Nanobody mutations against a Bacillaceae winged helix-turn helix protein

A helical glutamate stands out at this site, ringed in the starting nanobody by asparagine, arginine and histidine, and followed in its own chain by two leucines. It belongs to the target, a winged helix-turn helix domain-containing protein from Bacillaceae. None of these binders has been made or assayed, and all structures and outcomes are predictions.

Target sequence: MKKKGLQITNDHGWTIERLQEQERRMKNANIAKRIAAIRLMMQGYLGIQAAELLNLHRETVSIYVQKFNQGGMEALLEHRYAPGRKPYLSPDEERE

Starting nanobody: QWQLVESGGGLVQAGGSLRLSCTASGFSNPPFLMGWYRQTAGNEREWVAFINTHKRKHYADSVKGRFTISRDNAKNTVYLQMNSLKPEDTAVYYCATIDFPPFYYYELEIYWGQGTPVTVSS

Predicted complex (target, then binder):
């Protein structure tokens, strides 16, 4: 295993339980997925596994993890995607 | 109770091929992600490949182009075709399954097989 893979390097005082509760409070599904990505990474999933479970592109998960590591929940929730780009795969984009 | 049963491991010359299989039993539905990790002595388990129920495939860089993962959802079986084997591929190969956690439950559900040894000789 590559130990240099995507990892949560600073939890900023968040636990899996606190993340799950915060995730549940979010009314916006895209915002909830950002928090869920961090939670899954803390639970030990690989970035690619978290992406599959949340129906997101792998690089989107990487962006979320980097922002959380750098600036915690505030940074994670304040960043917005560029116009015209989705941070996730839609059900129609999921292929066999 | 659920089980993961691996088969197909063994001794093979470098450049050769092996096909691993893993059958999941005791699950009501096919697990969402099925795949393989491998482990050499003194190291952590290394991810190799995963495939979801819609047959989207993912590979570690070290095996891409040489290994092919596939699955038969009706049999709850995942296969790993390992071609162009190298001595560096020598490891115990573990079947792993990951299913969707219940959305508001806290359970991480990675299920592991018992492992099947693969030795690639020079």
């Amino acid at each position: 295993m590559k130990k240099k893979g995507l990892q949560i390097t600073n939890d900023h005082g968040w636990t899996i339980e606190r993340l799950q509760e915060q995730e549940r409070r979010m009314k916006n599904a895209n915002i909830a997925k950002r928090i869920a990505a961090i939670r899954l990474m803390m639970q030990g999933y690989l970035g690619i596994q978290a992406a599959e479970l949340l129906n997101l592109h792998r690089e989107t998960v990487s962006i979320y993890v980097q922002k959380f590591n750098q600036g915690g929940m505030e940074a994670l929730l304040e960043h917005r995607y560029a116009p015209g780009r989705k941070p996730y795969l839609s059900p129609d984009e999921e292929r066999e | 109770q659920w089980q993961l049963v691996e088969s197909g491991g063994g001794l093979v010359q470098a450049g050769g091929s092996l096909r691993l299989s893993c059958t999941a039993s005791g699950f009501s539905n096919p697990p969402f992600l099925m795949g393989w990790y491998r482990q050499t002595a003194g190291n952590e388990r290394e991810w190799v490949a995963f495939i979801n129920t819609h047959k989207r495939k993912h590979y570690a860089d070290s095996v891409k182009g040489r290994f092919t993962i596939s699955r038969d959802n009706a049999k709850n079986t995942v296969y790993l075709q390992m071609n162009s084997l190298k001595p560096e591929d020598t490891a115990v190969y573990y079947c792993a399954t990951i299913d969707f956690p219940p959305f508001y439950y806290y359970e991480l559900e990675i299920y592991w097989g018992q492992g099947t040894p693969v030795t690639v000789s020079s």

Numbering is sequential along each chain, not by an antibody scheme, and every mutation is in the binder.

Candidate 1 changes phenylalanine 32 to arginine in CDR1 and, in CDR2, phenylalanine 50 to leucine, asparagine 52 to lysine and arginine 56 to tyrosine. Phe32 rests on target Glu52 and Leu53, and Phe50 on target Gln49; Asn52 hydrogen-bonds to that glutamate and Arg56 forms a salt bridge with it. The candidate scores below the start. No reliable pose emerges, but added positive charges apparently cannot replace the original arrangement.

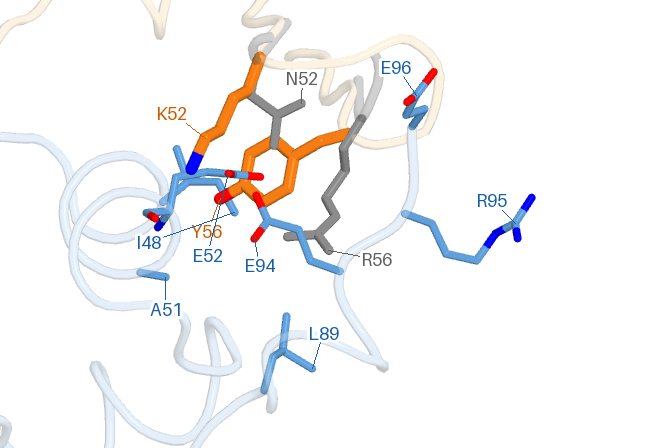
Arginine 56 to tyrosine and asparagine 52 to lysine near target Glu52, with old side chains gray, new ones orange and target residues blue. Throughout, dashed lines are the polar contacts of just the one model drawn; some don't hold up in repeat predictions, and the text doesn't count them.

Candidate 2 changes tyrosine 106 to leucine, glutamate 109 to arginine and isoleucine 110 to methionine in CDR3. Tyr106 lies against target Ile16 and Glu17, Glu109 grazes target Tyr45, and Ile110 has no lasting contact. The calculation favors it, making it the running best. The new side chains touch the target only lightly, while binder Pro101 now meets target Leu53, so the loop may sit better.

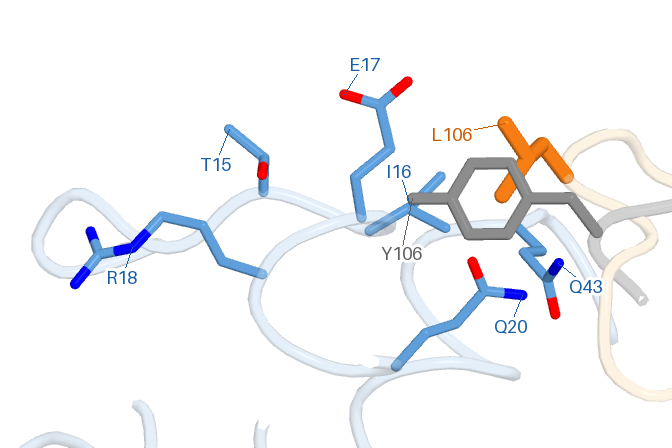
Tyrosine 106 to leucine near target Ile16, Glu17 and Gln20.

Candidate 3 changes isoleucine 98 to phenylalanine, aspartate 99 to leucine and proline 101 to methionine in CDR3. Ile98 nestles among target Tyr45, Gln49 and Leu53; Pro101 leans on that leucine and Asp99 brushes it. It scores far below the running best and cannot be placed confidently. A ring may be too bulky for the isoleucine's space.

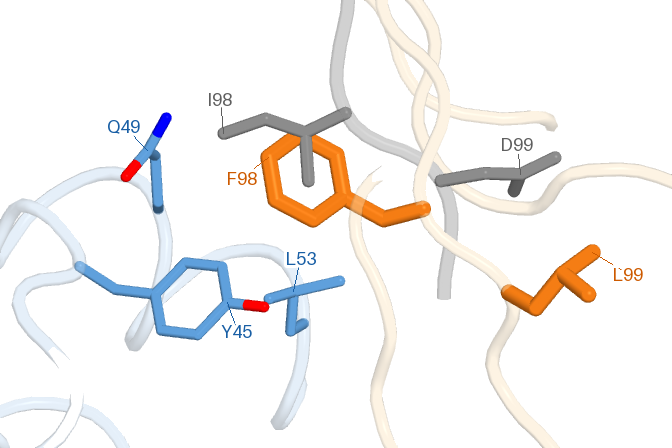
Isoleucine 98 to phenylalanine and aspartate 99 to leucine near target Tyr45 and Leu53.

Candidate 4 changes proline 31 to leucine in CDR1, with phenylalanine 100 to leucine, phenylalanine 103 to glycine and leucine 108 to alanine in CDR3. Pro31 has no steady partner, Phe100 contacts target Leu53, Phe103 target Gln20 and Arg24, and Leu108 target Gly44 and Tyr45. The set is expected to enhance affinity and is kept. Positions 100, 101 and 103 lose contact, but Ala108 reaches target Leu53 and gains a backbone hydrogen bond to target Tyr45. Smaller side chains may let the backbone approach more closely.

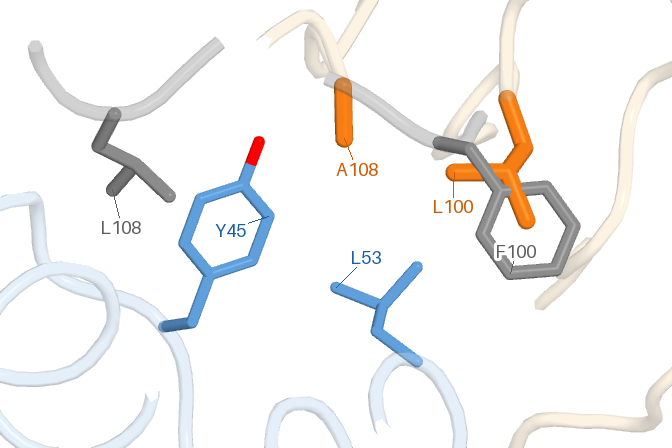
Leucine 108 to alanine and phenylalanine 100 to leucine near target Tyr45 and Leu53.

Candidate 5 changes phenylalanine 32 to leucine, phenylalanine 50 to methionine and arginine 56 to leucine, all still holding their starting contacts around target Gln49, Glu52 and Leu53. It is disfavored by the calculation. Leu32 and Met50 keep their partners, but the salt bridge disappears and binder His58 stops packing against Glu52. Losing the charge pair is the likeliest cost.

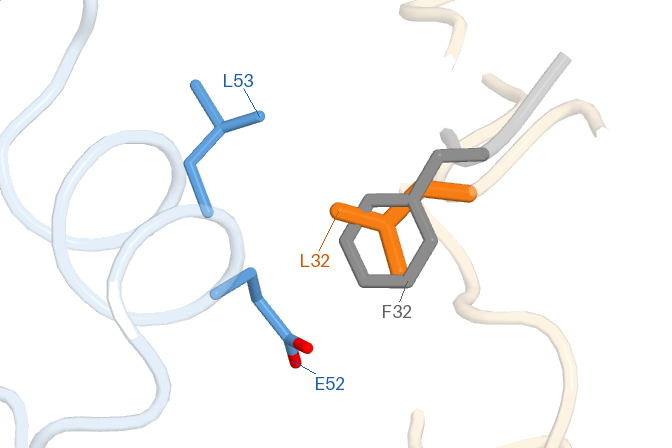
Phenylalanine 32 to leucine near target Glu52 and Leu53.

Candidate 6 changes phenylalanine 50 to isoleucine and isoleucine 98 to arginine. Both old residues touch target Gln49, and Ile98 also meets target Tyr45 and Leu53. The pair is expected to reduce affinity sharply and yields no dependable pose. Burying a long, charged side chain in that largely nonpolar spot is probably costly.

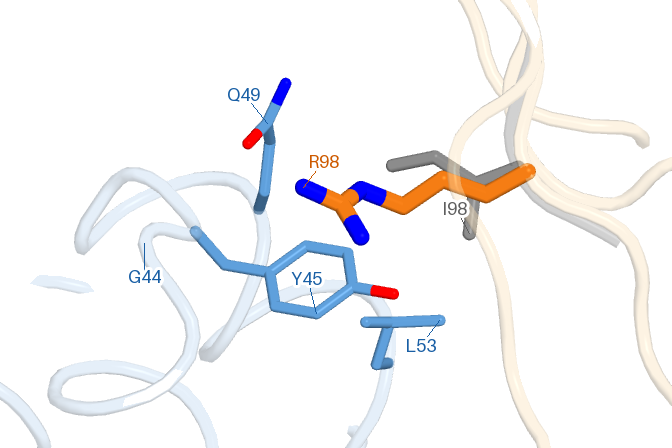
Isoleucine 98 to arginine near target Tyr45, Gln49 and Leu53.

Candidate 7 changes serine 28 to threonine in CDR1 and glutamate 107 to asparagine in CDR3. Ser28 has no stable contact, and Glu107 skims target Arg24. It scores above the running best and replaces it. Neither new residue holds the target, and although binder Tyr105 gains target Leu53, the contacts offer no clear explanation.

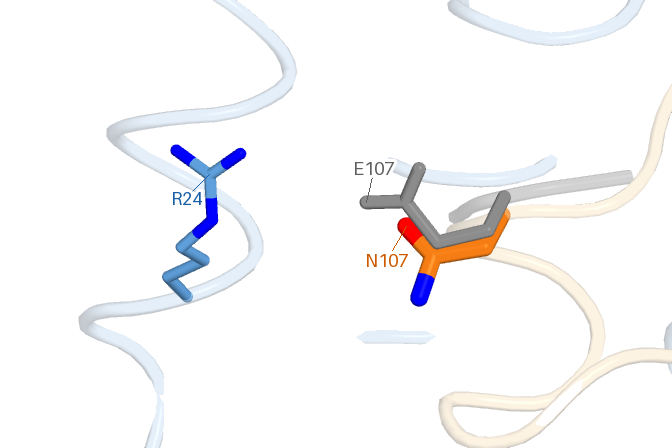
Glutamate 107 to asparagine near target Arg24.

Candidate 8 changes phenylalanine 32 to methionine, asparagine 52 to histidine, tyrosine 105 to isoleucine and arginine 109 to phenylalanine. Phe32 and Asn52 engage target Glu52, and Arg109 grazes target Tyr45. Tyr105 covers target Lys33, Ala36, Leu53 and Leu54, with a backbone hydrogen bond to target Arg39. The calculation strongly disfavors the set. His52 loses the hydrogen bond to Glu52, Met32 leaves that glutamate, and Ile105 keeps only faint contacts, suggesting that both patches suffer.

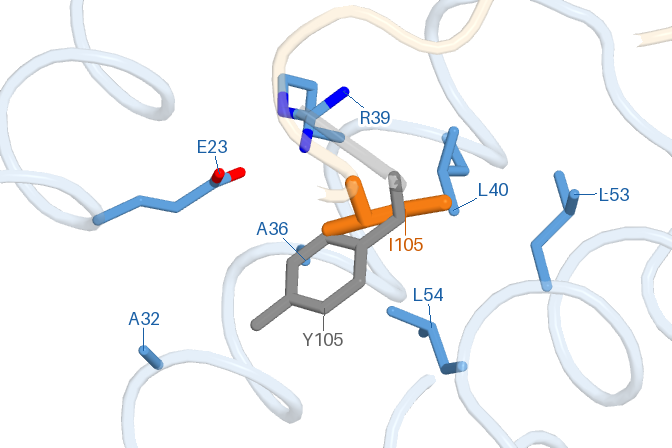
Tyrosine 105 to isoleucine near target Arg39, Leu53 and Leu54.

Candidate 9 changes isoleucine 98 to tryptophan and arginine 109 to methionine. Ile98 sits among target Tyr45, Gln49 and Leu53, while Arg109 just reaches that tyrosine. It scores far below the running best, without a trustworthy pose. Crowding at position 98 is again plausible.

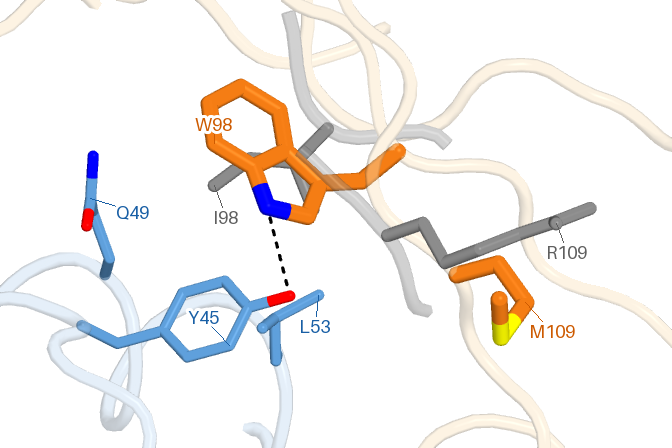
Isoleucine 98 to tryptophan and arginine 109 to methionine near target Tyr45 and Leu53.

Candidate 10 changes leucine 33 to arginine, asparagine 52 to tyrosine, tyrosine 105 to phenylalanine and leucine 106 to glycine. Leu33, in CDR1, rests on target Gln49 and Glu52, Asn52 bonds to that glutamate, Tyr105 covers its broad patch, and Leu106 brushes target Gln20, Glu23, Arg24 and Arg39. The mutations are expected to reduce affinity greatly. With no reliable pose, crowding around Glu52 is only a guess.

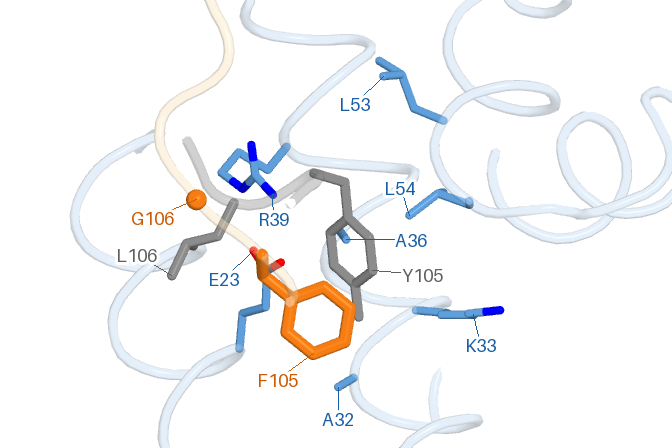
Tyrosine 105 to phenylalanine and leucine 106 to glycine near target Glu23 and Arg39.

Candidate 11 changes phenylalanine 32 to leucine, leucine 33 to isoleucine, tyrosine 105 to histidine and leucine 106 to phenylalanine. The old CDR1 pair touches target Glu52, and the CDR3 pair target Arg39. It scores about level with the running best, which stays. The pose shifts: His105 turns to target Arg24, while Phe106 takes over target Lys33, Ala36 and Leu54. One ring seems to compensate for another.

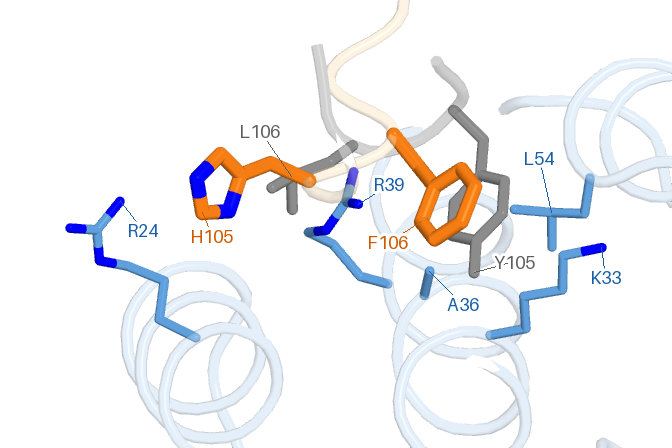
Tyrosine 105 to histidine and leucine 106 to phenylalanine near target Arg24, Ala36 and Leu54.

Candidate 12 changes leucine 33 to arginine, histidine 58 to asparagine, leucine 100 to alanine and tyrosine 105 to tryptophan. His58, in CDR2, lies on target Ile48 and hydrogen-bonds to target Glu52, which Leu33 also touches; Tyr105 and, faintly, Leu100 meet target Leu53. It is heavily disfavored by the calculation. Its placement is uncertain, but the fit around Glu52 may again be disturbed.

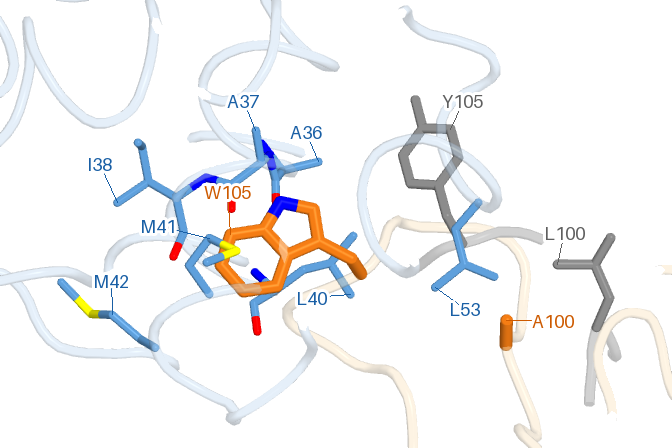
Tyrosine 105 to tryptophan and leucine 100 to alanine near target Ala36, Leu40 and Leu53.

Candidate 13 changes phenylalanine 32 to tyrosine, tyrosine 105 to isoleucine, leucine 106 to tyrosine and methionine 110 to isoleucine. Phe32 and Tyr105 share target Leu53, Leu106 skims target Glu23 and its neighbors, and Met110 lies on target Tyr45. It scores far below the running best. No credible pose is available to show why.

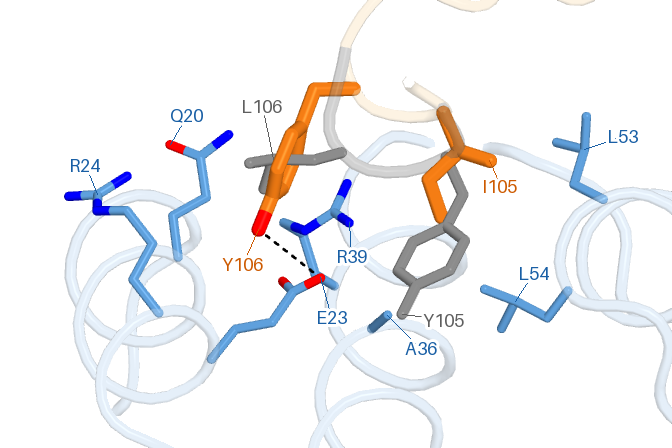
Tyrosine 105 to isoleucine and leucine 106 to tyrosine near target Glu23, Arg39 and Leu53.

Candidate 14 changes asparagine 29 to phenylalanine in CDR1, with proline 102 to glycine, tyrosine 105 to valine and methionine 110 to glutamine in CDR3. Asn29 and Pro102 lack steady contacts, Tyr105 covers its usual patch, and Met110 meets target Tyr45. A large reduction in affinity is expected. Val105 sits against target Leu40, Leu53 and Leu54, and Gln110 keeps Tyr45, but binder Phe32 loses its packing and binder Leu33 leaves target Gln49. Loosening of CDR1 may be responsible.

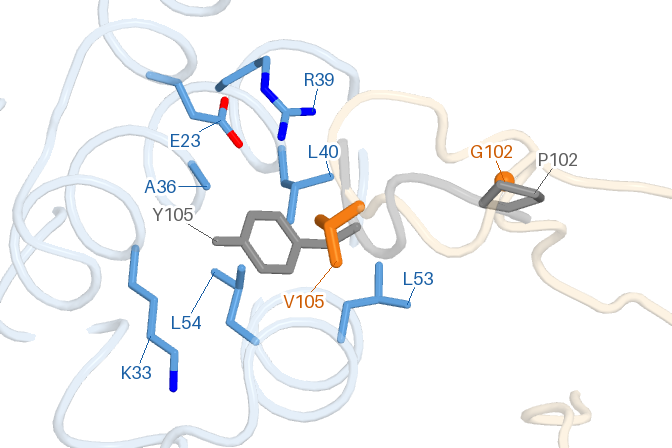
Tyrosine 105 to valine and proline 102 to glycine, with target Leu40, Leu53 and Leu54.

Candidate 15 changes leucine 33 to tryptophan and leucine 106 to tyrosine. The former rests on target Gln49 and Glu52, while the latter grazes the target around Glu23 and Arg24. The calculation strongly disfavors the pair. Tyr106 packs more fully, but Trp33 loses Gln49, and binder Asn52 and His58 no longer press against Glu52. The large indole probably disrupts that cluster.

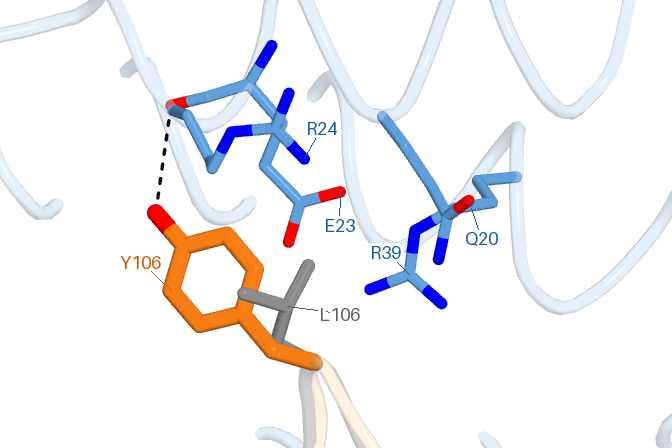
Leucine 106 to tyrosine near target Glu23 and Arg24.

Candidate 16 changes phenylalanine 32 to proline, aspartate 99 to glycine, proline 102 to glycine and tyrosine 105 to valine. Phe32 contacts target Glu52 and Leu53, Tyr105 covers its patch, and the others have no lasting partner. It scores above the running best and is adopted. Pro32 retains Leu53, while Val105 meets target Leu53 and Leu54 and keeps the backbone bond to target Arg39. Binder Leu33 gains Leu53, and binder Arg109 and Met110 gain backbone hydrogen bonds to target Tyr45. Candidate 14 also carries Gly102 and Val105, so the difference lies in the accompanying mutations; Gly99 may free CDR3 to settle along Tyr45.

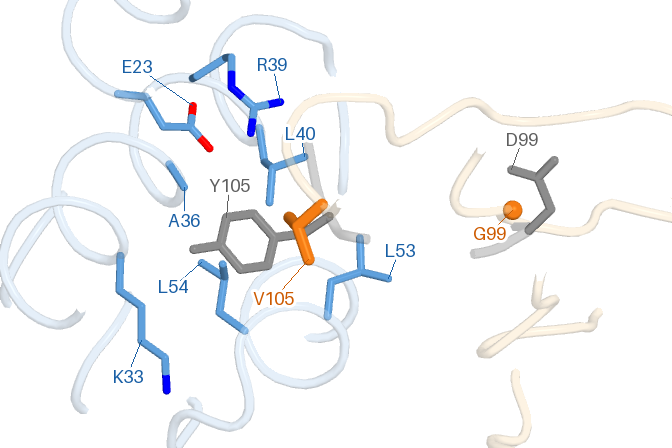
Tyrosine 105 to valine and aspartate 99 to glycine, with target Arg39, Leu53 and Leu54.

Candidate 16 is the overall best, adding its mutations to those of candidates 2, 4 and 7. It scores far above the start, with a confidently predicted interface.

Final nanobody: QWQLVESGGGLVQAGGSLRLSCTASGFTNPLPLMGWYRQTAGNEREWVAFINTHKRKHYADSVKGRFTISRDNAKNTVYLQMNSLKPEDTAVYYCATIGLPGGYVLNARMYWGQGTPVTVSS

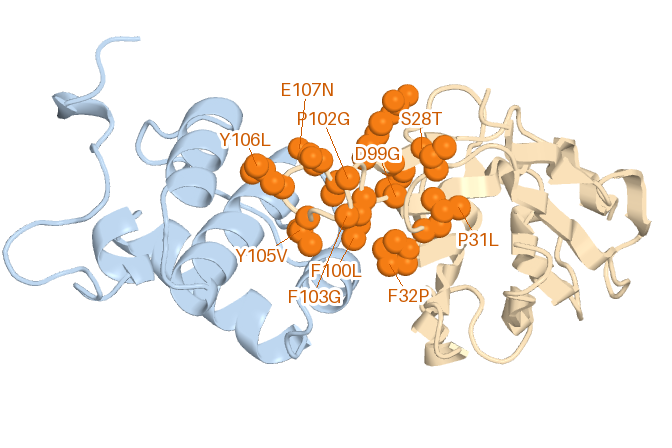
The final complex, with the target pale blue, the binder pale orange and side chains that differ from the start as orange spheres.

The predictions favor surrounding target Glu52 with hydrogen-bonding side chains at binder positions 52 and 58 and a positive charge at 56. Beside this polar cluster, they favor medium aliphatic residues, binder Leu33 and Ile98, against target Gln49 and Leu53. Binder aromatics complete the patch: Phe50 and framework Tyr37 meet Gln49, and framework Trp47 covers target Leu46 and Ile48, though the framework is never varied.

In CDR3, the predictions favor backbone hydrogen bonds from positions 108 to 110 to target Tyr45 and from 105 to target Arg39, with small residues at 99, 102, 103 and 108. Position 105 can cover target Leu53 and Leu54 with tyrosine or, in a suitable context, valine, while binder Leu106 lies along target Gln20, Glu23 and Arg24. They argue against aromatic or charged residues at 98, tryptophan or arginine at 33, and stripping Glu52 of its polar partners. Every candidate combines mutations, so each of these single-position preferences remains an inference.